# Side-chain swaps in a nanobody against a PIN domain protein

The starting design is a 118-residue nanobody (VHH) that has no reliably predicted placement on its target, a PIN domain-containing protein from Micromonosporaceae. All structures and outcomes here come from prediction rather than measurement, so real binding may differ.

Target sequence: MTEPAVRVVLDASAIIAFTRGSIDVGEVIAEVADEENCVFGLPVLCVAEAARVVVDRDRLQLLVNHPIAEILSLTPDSWESLAVTLDTVGRVDAATAVLAAIDLGCSVLTGQPGLYGGIAGGGPVIPI

Starting nanobody: EVQLVESGGGLVQPGGSLTLSCAASGSISSFKYMAWYRQAPGKKRELVAGITSSGSTIYMDSVKGRFTISRDNAKNSVYLQMNSLRAEDTAVYYCAAAERLTFLDLYWGQGTLVTVSS

A model of the two together, with the target as the first chain:
């Protein structure tokens, strides 16, 4: 039995969009759910940023507790890569999202694709 | 079999404009994602712009404000309007498409050359 594959990482803007009823985010989650042994990733700093501003906290809880959601934490030895990534994206939450996507070989789902326009060699960014 | 056919490349002076077109044909009737990539000599292929079937877009920083991606879902076609062209935009431009947003198994076109030279 293999460890589940993280197929997409949601940044704070995508998390917020889900709480507002985004069909696009819902469709992405359905695509991941349609594959065996796949999950979507929620970087902990992106969840925290979303939680500061969301109105519909019940929907936030639904996302965080989703059966195929995986909360992503920073590893202790990622600090140097994070510093470099932060220079490119300008926000620490978004930097953790794209760094996780690069490390996992997947994409960041985002409603703010302009944050990532300077990323070279990273995984693709999926706009919503 | 899916085929992506690019057109609209050519030679243009700095400051000029070009429109690239790409039409998808074959067994797949809709794509959730279409994009333009480019590859300059000696460099890795890089995303230039992407667009979802719902109209959400992404642009690389160096083309933002100068290039516009658009699509016609009924024709399975994607377009790249390139304005204010610069020498560094010289590259082979490739059309790409995917059936799903998160499983980007990209279909690729053959490429069309854009040369920006005075």
């Amino acid at each position: 039995m293999t460890e589940p594959a993280v197929r997409v990482v949601l940044d704070a803007s995508a998390i917020i969009a889900f709480t507002r009823g985004s069909i696009d985010v819902g469709e992405v989650i359905a695509e991941v759910a349609d594959e065996e042994n796949c999950v979507f990733g929620l970087p902990v700093l992106c969840v925290a940023e979303a939680a500061r501003v969301v109105v519909d906290r019940d929907r936030l809880q639904l996302l965080v507790n989703h059966p195929i959601a995986e909360i992503l934490s920073l590893t202790p030895d990622s600090w140097e890569s994070l510093a470099v990534t932060l220079d490119t994206v300008g926000r620490v939450d978004a930097a953790t999202a794209v760094l996780a996507a690069i490390d996992l070989g997947c994409s960041v789902l985002t409603g703010q694709p302009g944050l990532y326009g300077g990323i070279a060699g990273g995984g693709p960014v999926i706009p919503i | 079999e899916v085929q992506l056919v690019e057109s609209g490349g050519g030679l243009v002076q700095p400051g000029g404009s070009l429109t690239l077109s790409c039409a998808a044909s074959g067994s797949i009737s809709s794509f959730k994602y279409m994009a333009w990539y480019r590859q300059a000599p000696g460099k890795k292929r890089e995303l230039v712009a992407g667009i979802t079937s719902s109209g959400s877009t992404i642009y690389m920083d160096s083309v933002k404000g100068r290039f516009t991606i658009s699509r016609d879902n009924a024709k399975n076609s994607v377009y790249l309007q390139m304005n204010s062209l610069r020498a560094e935009d010289t590259a082979v431009y490739y059309c790409a498409a995917a059936e799903r947003l998160t499983f980007l198994d990209l279909y690729w076109g053959q490429g069309t050359l854009v040369t920006v030279s005075s």

Residues are numbered sequentially along each chain, not by an antibody scheme. Every swap is in the binder, and each variant is built on and compared with the current lead, the best design up to that point.

## The CDR1 and CDR2 loops

The first variant, p.Thr52Tyr in CDR2, underperforms the starting design in silico. A small hydroxyl-bearing side chain gives way to a bulky aromatic one, but neither design is placed firmly enough for a contact to explain the result.

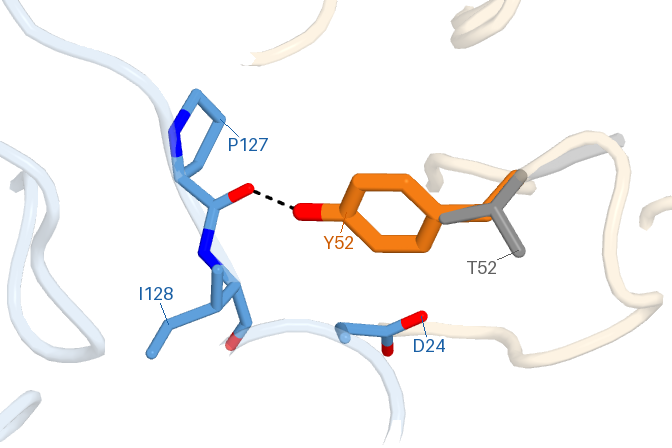
The p.Thr52Tyr swap is overlaid with the old side chain in gray, the new one in orange, and target Asp24, Pro127 and Ile128 in blue. In every panel, a dashed line is a polar contact in that particular model; the discussion ignores those that don't recur across predictions.

With p.Ile58Phe, also in CDR2, predicted binding is essentially unchanged. Exchanging a branched hydrophobic side chain for an aromatic ring leaves the nanobody's position uncertain, and the swap is not kept.

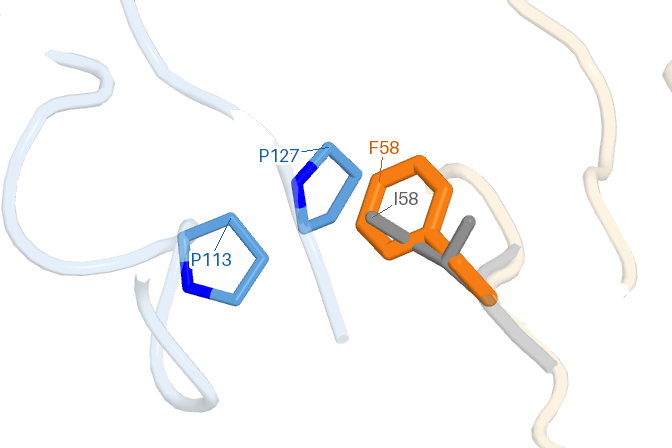
An overlay shows p.Ile58Phe with target Pro113 and Pro127.

In CDR1, p.Tyr33Ala reduces predicted binding. The lost ring could matter to the interface or to the shape of the loop, but without a dependable complex the cause stays open. The starting design remains the current lead.

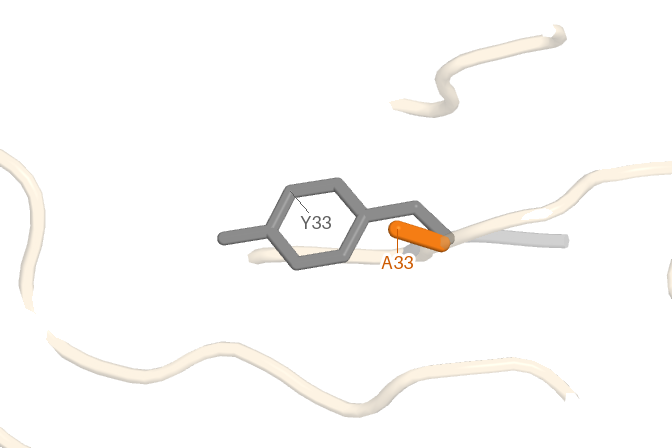
The overlay of p.Tyr33Ala has no target residue near enough to draw.

## CDR3 positions 104 and 100

The p.Leu104Arg variant outperforms the start in silico and becomes the current lead. The nanobody now takes a defined position, with its Arg104 lying against target Arg7. Two nearby positive charges would normally repel, so this contact is an unlikely explanation on its own. The target is acidic overall, however, and the added charge may suit it at longer range.

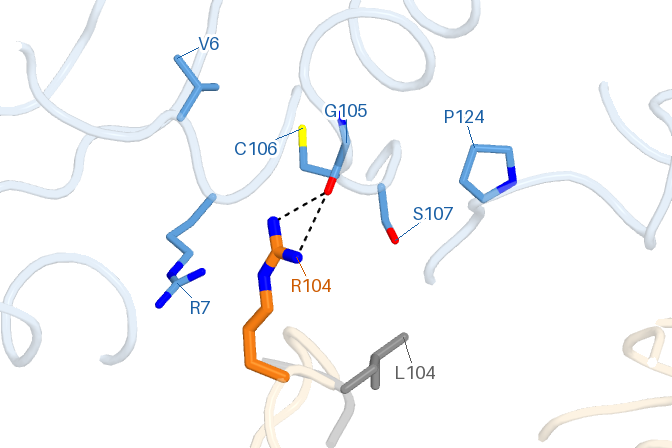
The p.Leu104Arg swap appears with target residues including Val6, Arg7, Ser107 and Pro124.

Predicted binding is sharply reduced by p.Arg100His. In the current lead, binder Arg100 forms a salt bridge with target Glu35, rests against target Glu31 and hydrogen-bonds to that residue's backbone. Histidine is shorter and mostly neutral, so it probably cannot do the same work, and the variant no longer has a reliable placement. Arg100 stays.

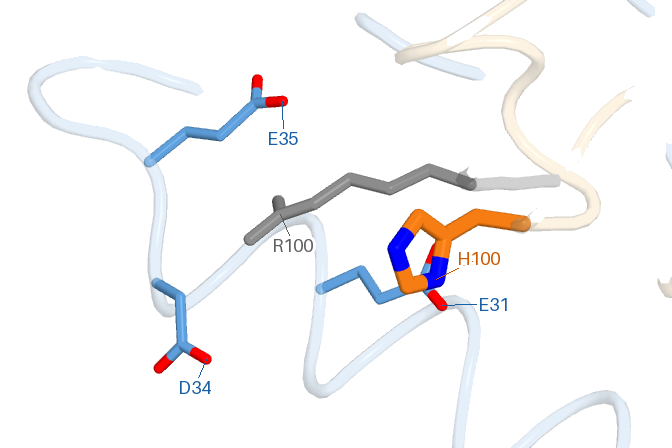
Target Glu31, Asp34 and Glu35 are drawn around p.Arg100His.

## CDR2 and the target's C-terminal end

At position 58, p.Ile58Asn improves predicted binding and is carried forward. Binder Ile58 touches target Pro113, Val125 and Pro127. Asparagine keeps the proline contacts and exchanges Val125 for Ile128, while binder Ser54 comes up against target Ile23. A compact polar side chain may let CDR2 settle more comfortably, although no new hydrogen bond accounts for the gain.

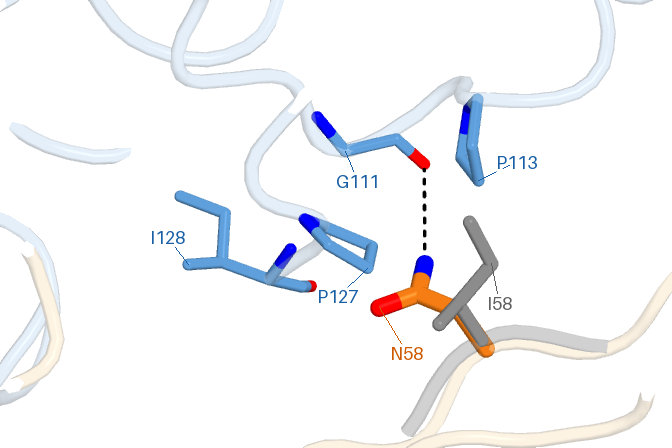
An overlay shows p.Ile58Asn among target Gly111, Pro113, Pro127 and Ile128.

## The middle of CDR3

The p.Thr102Glu variant underperforms by a wide margin in silico. Binder Thr102 sits against target Val28 and Glu31, hydrogen-bonds to Glu31, and makes backbone hydrogen bonds with Arg7 and Glu31. With glutamate there, the placement of the whole nanobody becomes uncertain. A negative charge is probably unwelcome beside both a hydrophobic valine and another carboxylate.

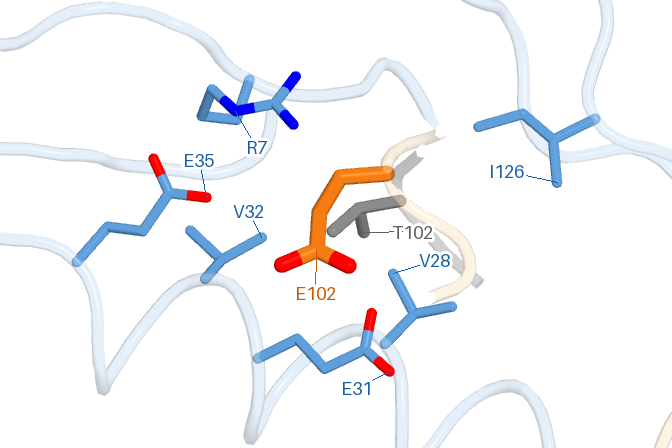
The p.Thr102Glu variant is laid onto the earlier pose, with target residues including Val28, Glu31 and Glu35.

Next door, p.Phe103Gly reduces predicted binding. The binder's phenyl ring leans on Ile126 in a target strand, whereas glycine makes no lasting contact, and binder Arg104 also loses touch with target Arg7. Lost hydrophobic surface and a more flexible loop could both contribute. Phe103 is retained.

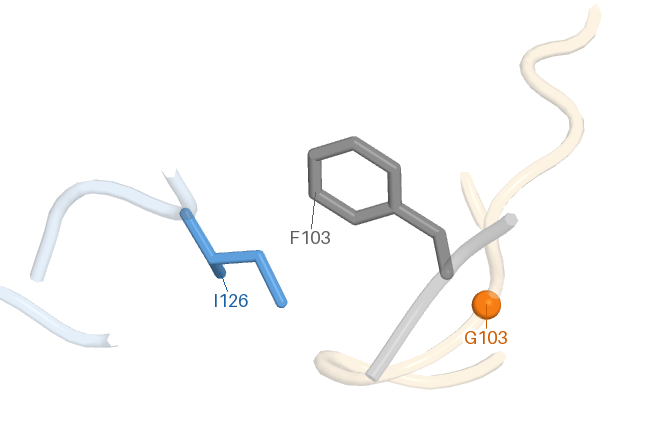
The p.Phe103Gly swap is shown beside target Ile126.

With p.Thr102Leu, predicted binding is improved, and this variant becomes the current lead. Leucine gives up threonine's side-chain hydrogen bond to target Glu31 and the backbone bond to Arg7. It keeps the backbone bond to Glu31 and nestles against target Val8 as well as Val28. Taken with the glutamate result, this suggests that the spot between the target's strand and helix prefers a nonpolar side chain.

Neighboring contacts shift too. Binder Lys32 meets target Glu27, and binder Phe103 gains contact with target Arg7 and Glu31. The charge of binder Arg104 is no longer close to Arg7, which may also help. In exchange, binder Tyr33 leaves target Pro127, and binder Arg100 loses its hydrogen bond to the Glu31 backbone.

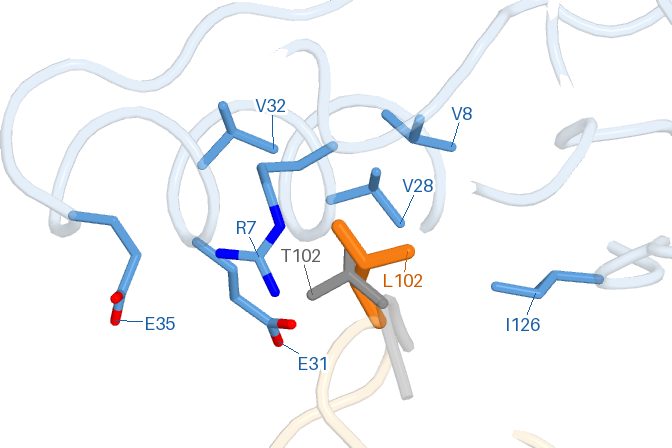
Target residues including Val8, Val28, Glu31, Val32 and Ile126 surround p.Thr102Leu.

The p.Phe103Arg variant underperforms this new lead in silico. The binder's ring now lies across target Arg7, Glu31, Val32 and Glu35, and arginine preserves only the backbone hydrogen bond to Glu31. Binder Lys32 and Leu101 also part from target Glu27, and the salt bridge from binder Arg100 to Glu35 breaks. Despite the acids nearby, this position seems to need a broad nonpolar face more than a positive charge.

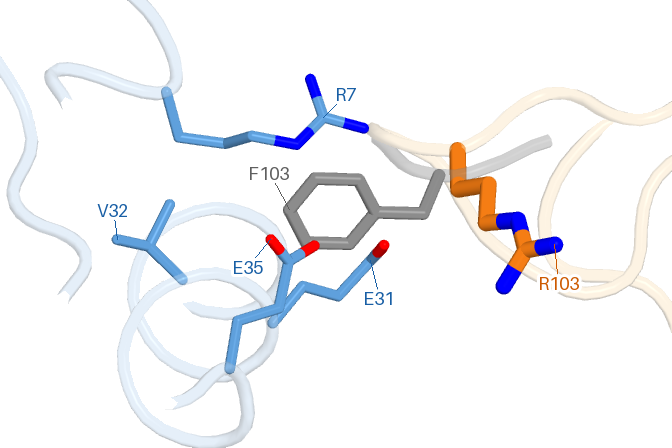
The p.Phe103Arg swap is drawn with target Arg7, Glu31, Val32 and Glu35.

## Position 104 and the target's strands

Predicted binding is greatly reduced by p.Arg104Gln. In the current lead, binder Arg104 only grazes target Ile126 and Pro127, and the neutral glutamine just brushes Arg7. Larger changes occur elsewhere in the loop, where Phe103 comes away from target Arg7, Glu31 and Glu35. Binder Arg100 gains a salt bridge to Glu31 and binder Leu102 reaches Glu31 and Val32, apparently without compensating.

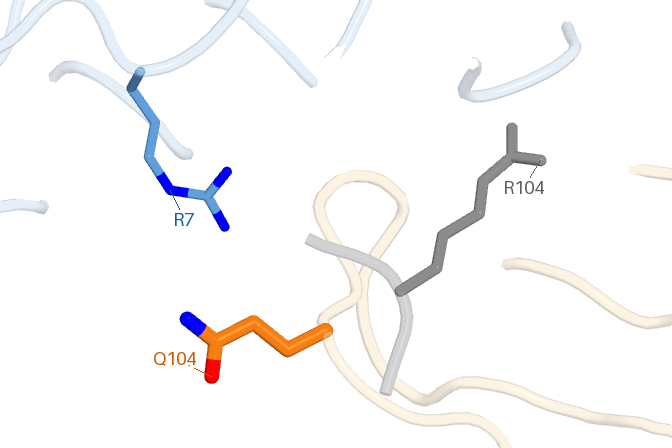
An overlay shows p.Arg104Gln near target Arg7.

Restoring the starting residue with p.Arg104Leu also gives a variant that underperforms heavily in silico. The leucine does settle on target Ile126. However, binder Leu102 shifts from target Val28 to Arg7, Glu31 and Val32, and binder Phe103 loses Glu31. The added hydrophobic contact may come at the expense of how the rest of the loop sits.

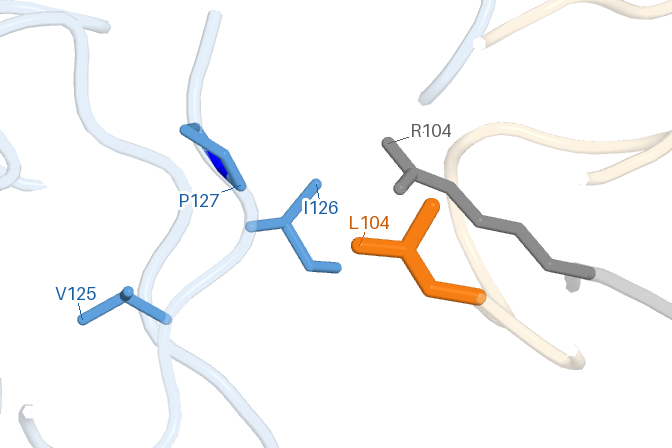
Target Val125, Ile126 and Pro127 accompany p.Arg104Leu.

With p.Arg104Trp, predicted binding is again much reduced. The indole rests on target Ile126 and Pro127. Binder Tyr33 and Leu47 also reach Pro127, binder Asn58 moves from there to target Pro113, and binder Arg100 loses its salt bridge with target Glu35.

Arg104 therefore stays, though its slight direct contacts do not explain its advantage. The polar, aliphatic and aromatic replacements all remove a positive charge, so attraction to the acidic target is a plausible reason.

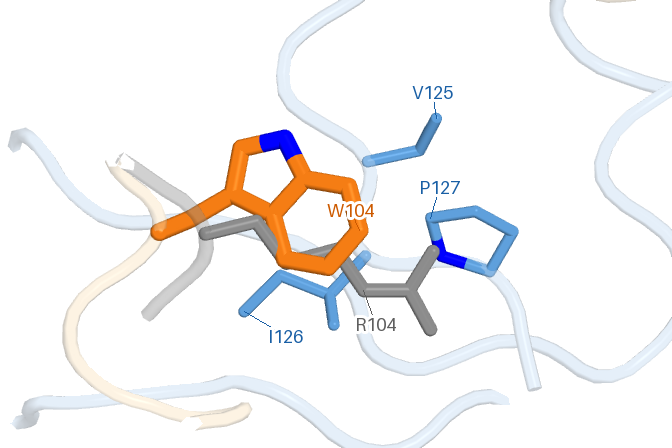
An overlay shows p.Arg104Trp with target Val125, Ile126 and Pro127.

## Along the target helix

The p.Leu101Asn variant in CDR3 strongly underperforms in silico. Binder Leu101 lies along target Asp24, Glu27 and Val28 and makes a backbone hydrogen bond to Glu31. Asparagine keeps that bond and the Val28 contact while adding hydrogen bonds to Glu27 and Glu31, and binder Arg100 gains a salt bridge to Glu31. Yet binder Lys32 loses its contact with Glu27, and binder Phe103 lifts off target Arg7 and Glu31. Polar groups must shed water to pair up, so the new bonds may be worth less than leucine's nonpolar fit.

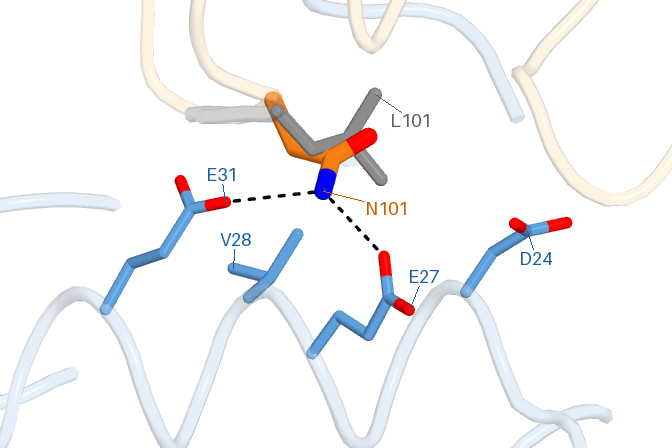
The p.Leu101Asn swap appears with target Asp24, Glu27, Val28 and Glu31.

Back in CDR2, p.Thr52Val reduces predicted binding steeply. Valine has nearly the shape of threonine, with a methyl in place of the hydroxyl. It still touches target Asp24 but cannot hydrogen-bond to it as Thr52 does. Elsewhere, binder Leu102 merely adds a contact with target Glu31, so the missing hydroxyl is the likely cause. Both Leu101 and Thr52 remain in the current lead.

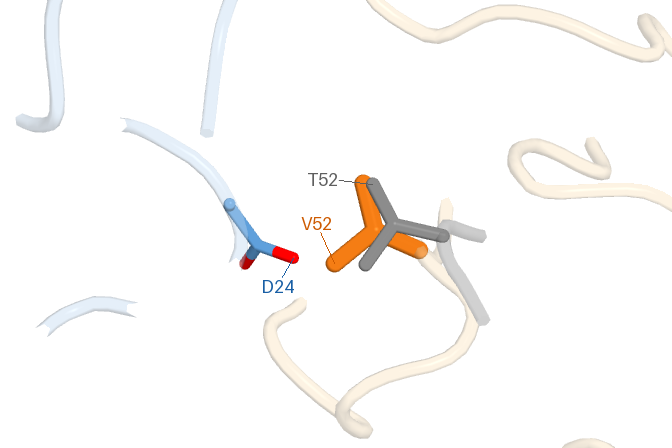
Target Asp24 is drawn next to p.Thr52Val.

## CDR3 position 105

The p.Asp105Glu swap leaves predicted binding about the same and is not adopted. Neither side chain holds a consistent contact with the target, and the charge is conserved, so the extra methylene probably has little to affect.

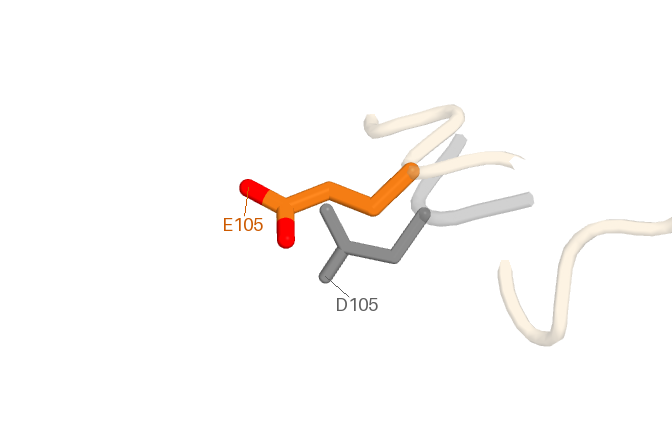
The p.Asp105Glu swap is shown with no target residue in drawing range.

## The whole interface

The best design overall is p.Ile58Asn/p.Thr102Leu/p.Leu104Arg. It far outperforms the start in silico, and its interface is predicted with moderate confidence.

Final nanobody: EVQLVESGGGLVQPGGSLTLSCAASGSISSFKYMAWYRQAPGKKRELVAGITSSGSTNYMDSVKGRFTISRDNAKNSVYLQMNSLRAEDTAVYYCAAAERLLFRDLYWGQGTLVTVSS

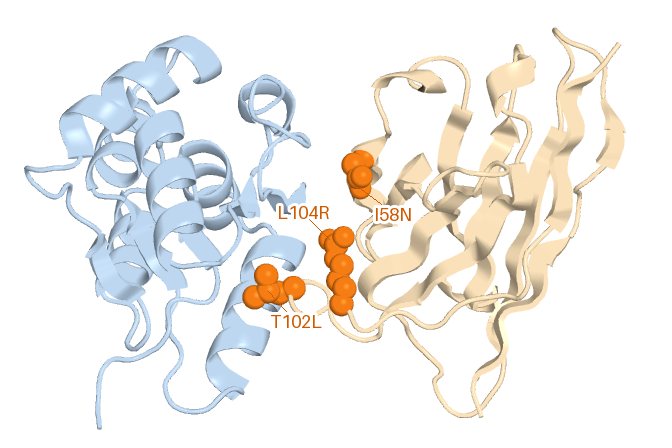
The final complex shows the target in pale blue, the binder in pale orange, and the side chains changed by p.Ile58Asn/p.Thr102Leu/p.Leu104Arg as orange spheres.

The predictions favor a binder that covers the target's acidic helix with a hydrophobic center and polar edges. At the center, binder Leu101, Leu102 and Phe103 together cover target Val8, Val28 and Val32, and each makes a backbone hydrogen bond with Glu31. At the edges, binder Lys32 and Arg100 form salt bridges with target Glu27 and Glu35, respectively, while the small hydroxyl-bearing Thr52, Ser54 and Ser56 hydrogen-bond to target Asp24. The roles of Lys32 and the serines rest on modelled contacts alone. Asparagine is favored over isoleucine at binder position 58, beside target Pro127, and arginine is favored at 104 despite its light contact.

The predictions disfavor a polar side chain at binder position 101, an acid at 102, and removal of the ring at 103 or, less clearly, at 33. They also argue against replacing Thr52, Arg100 or Arg104, even when the substitute has a similar shape or makes closer contact.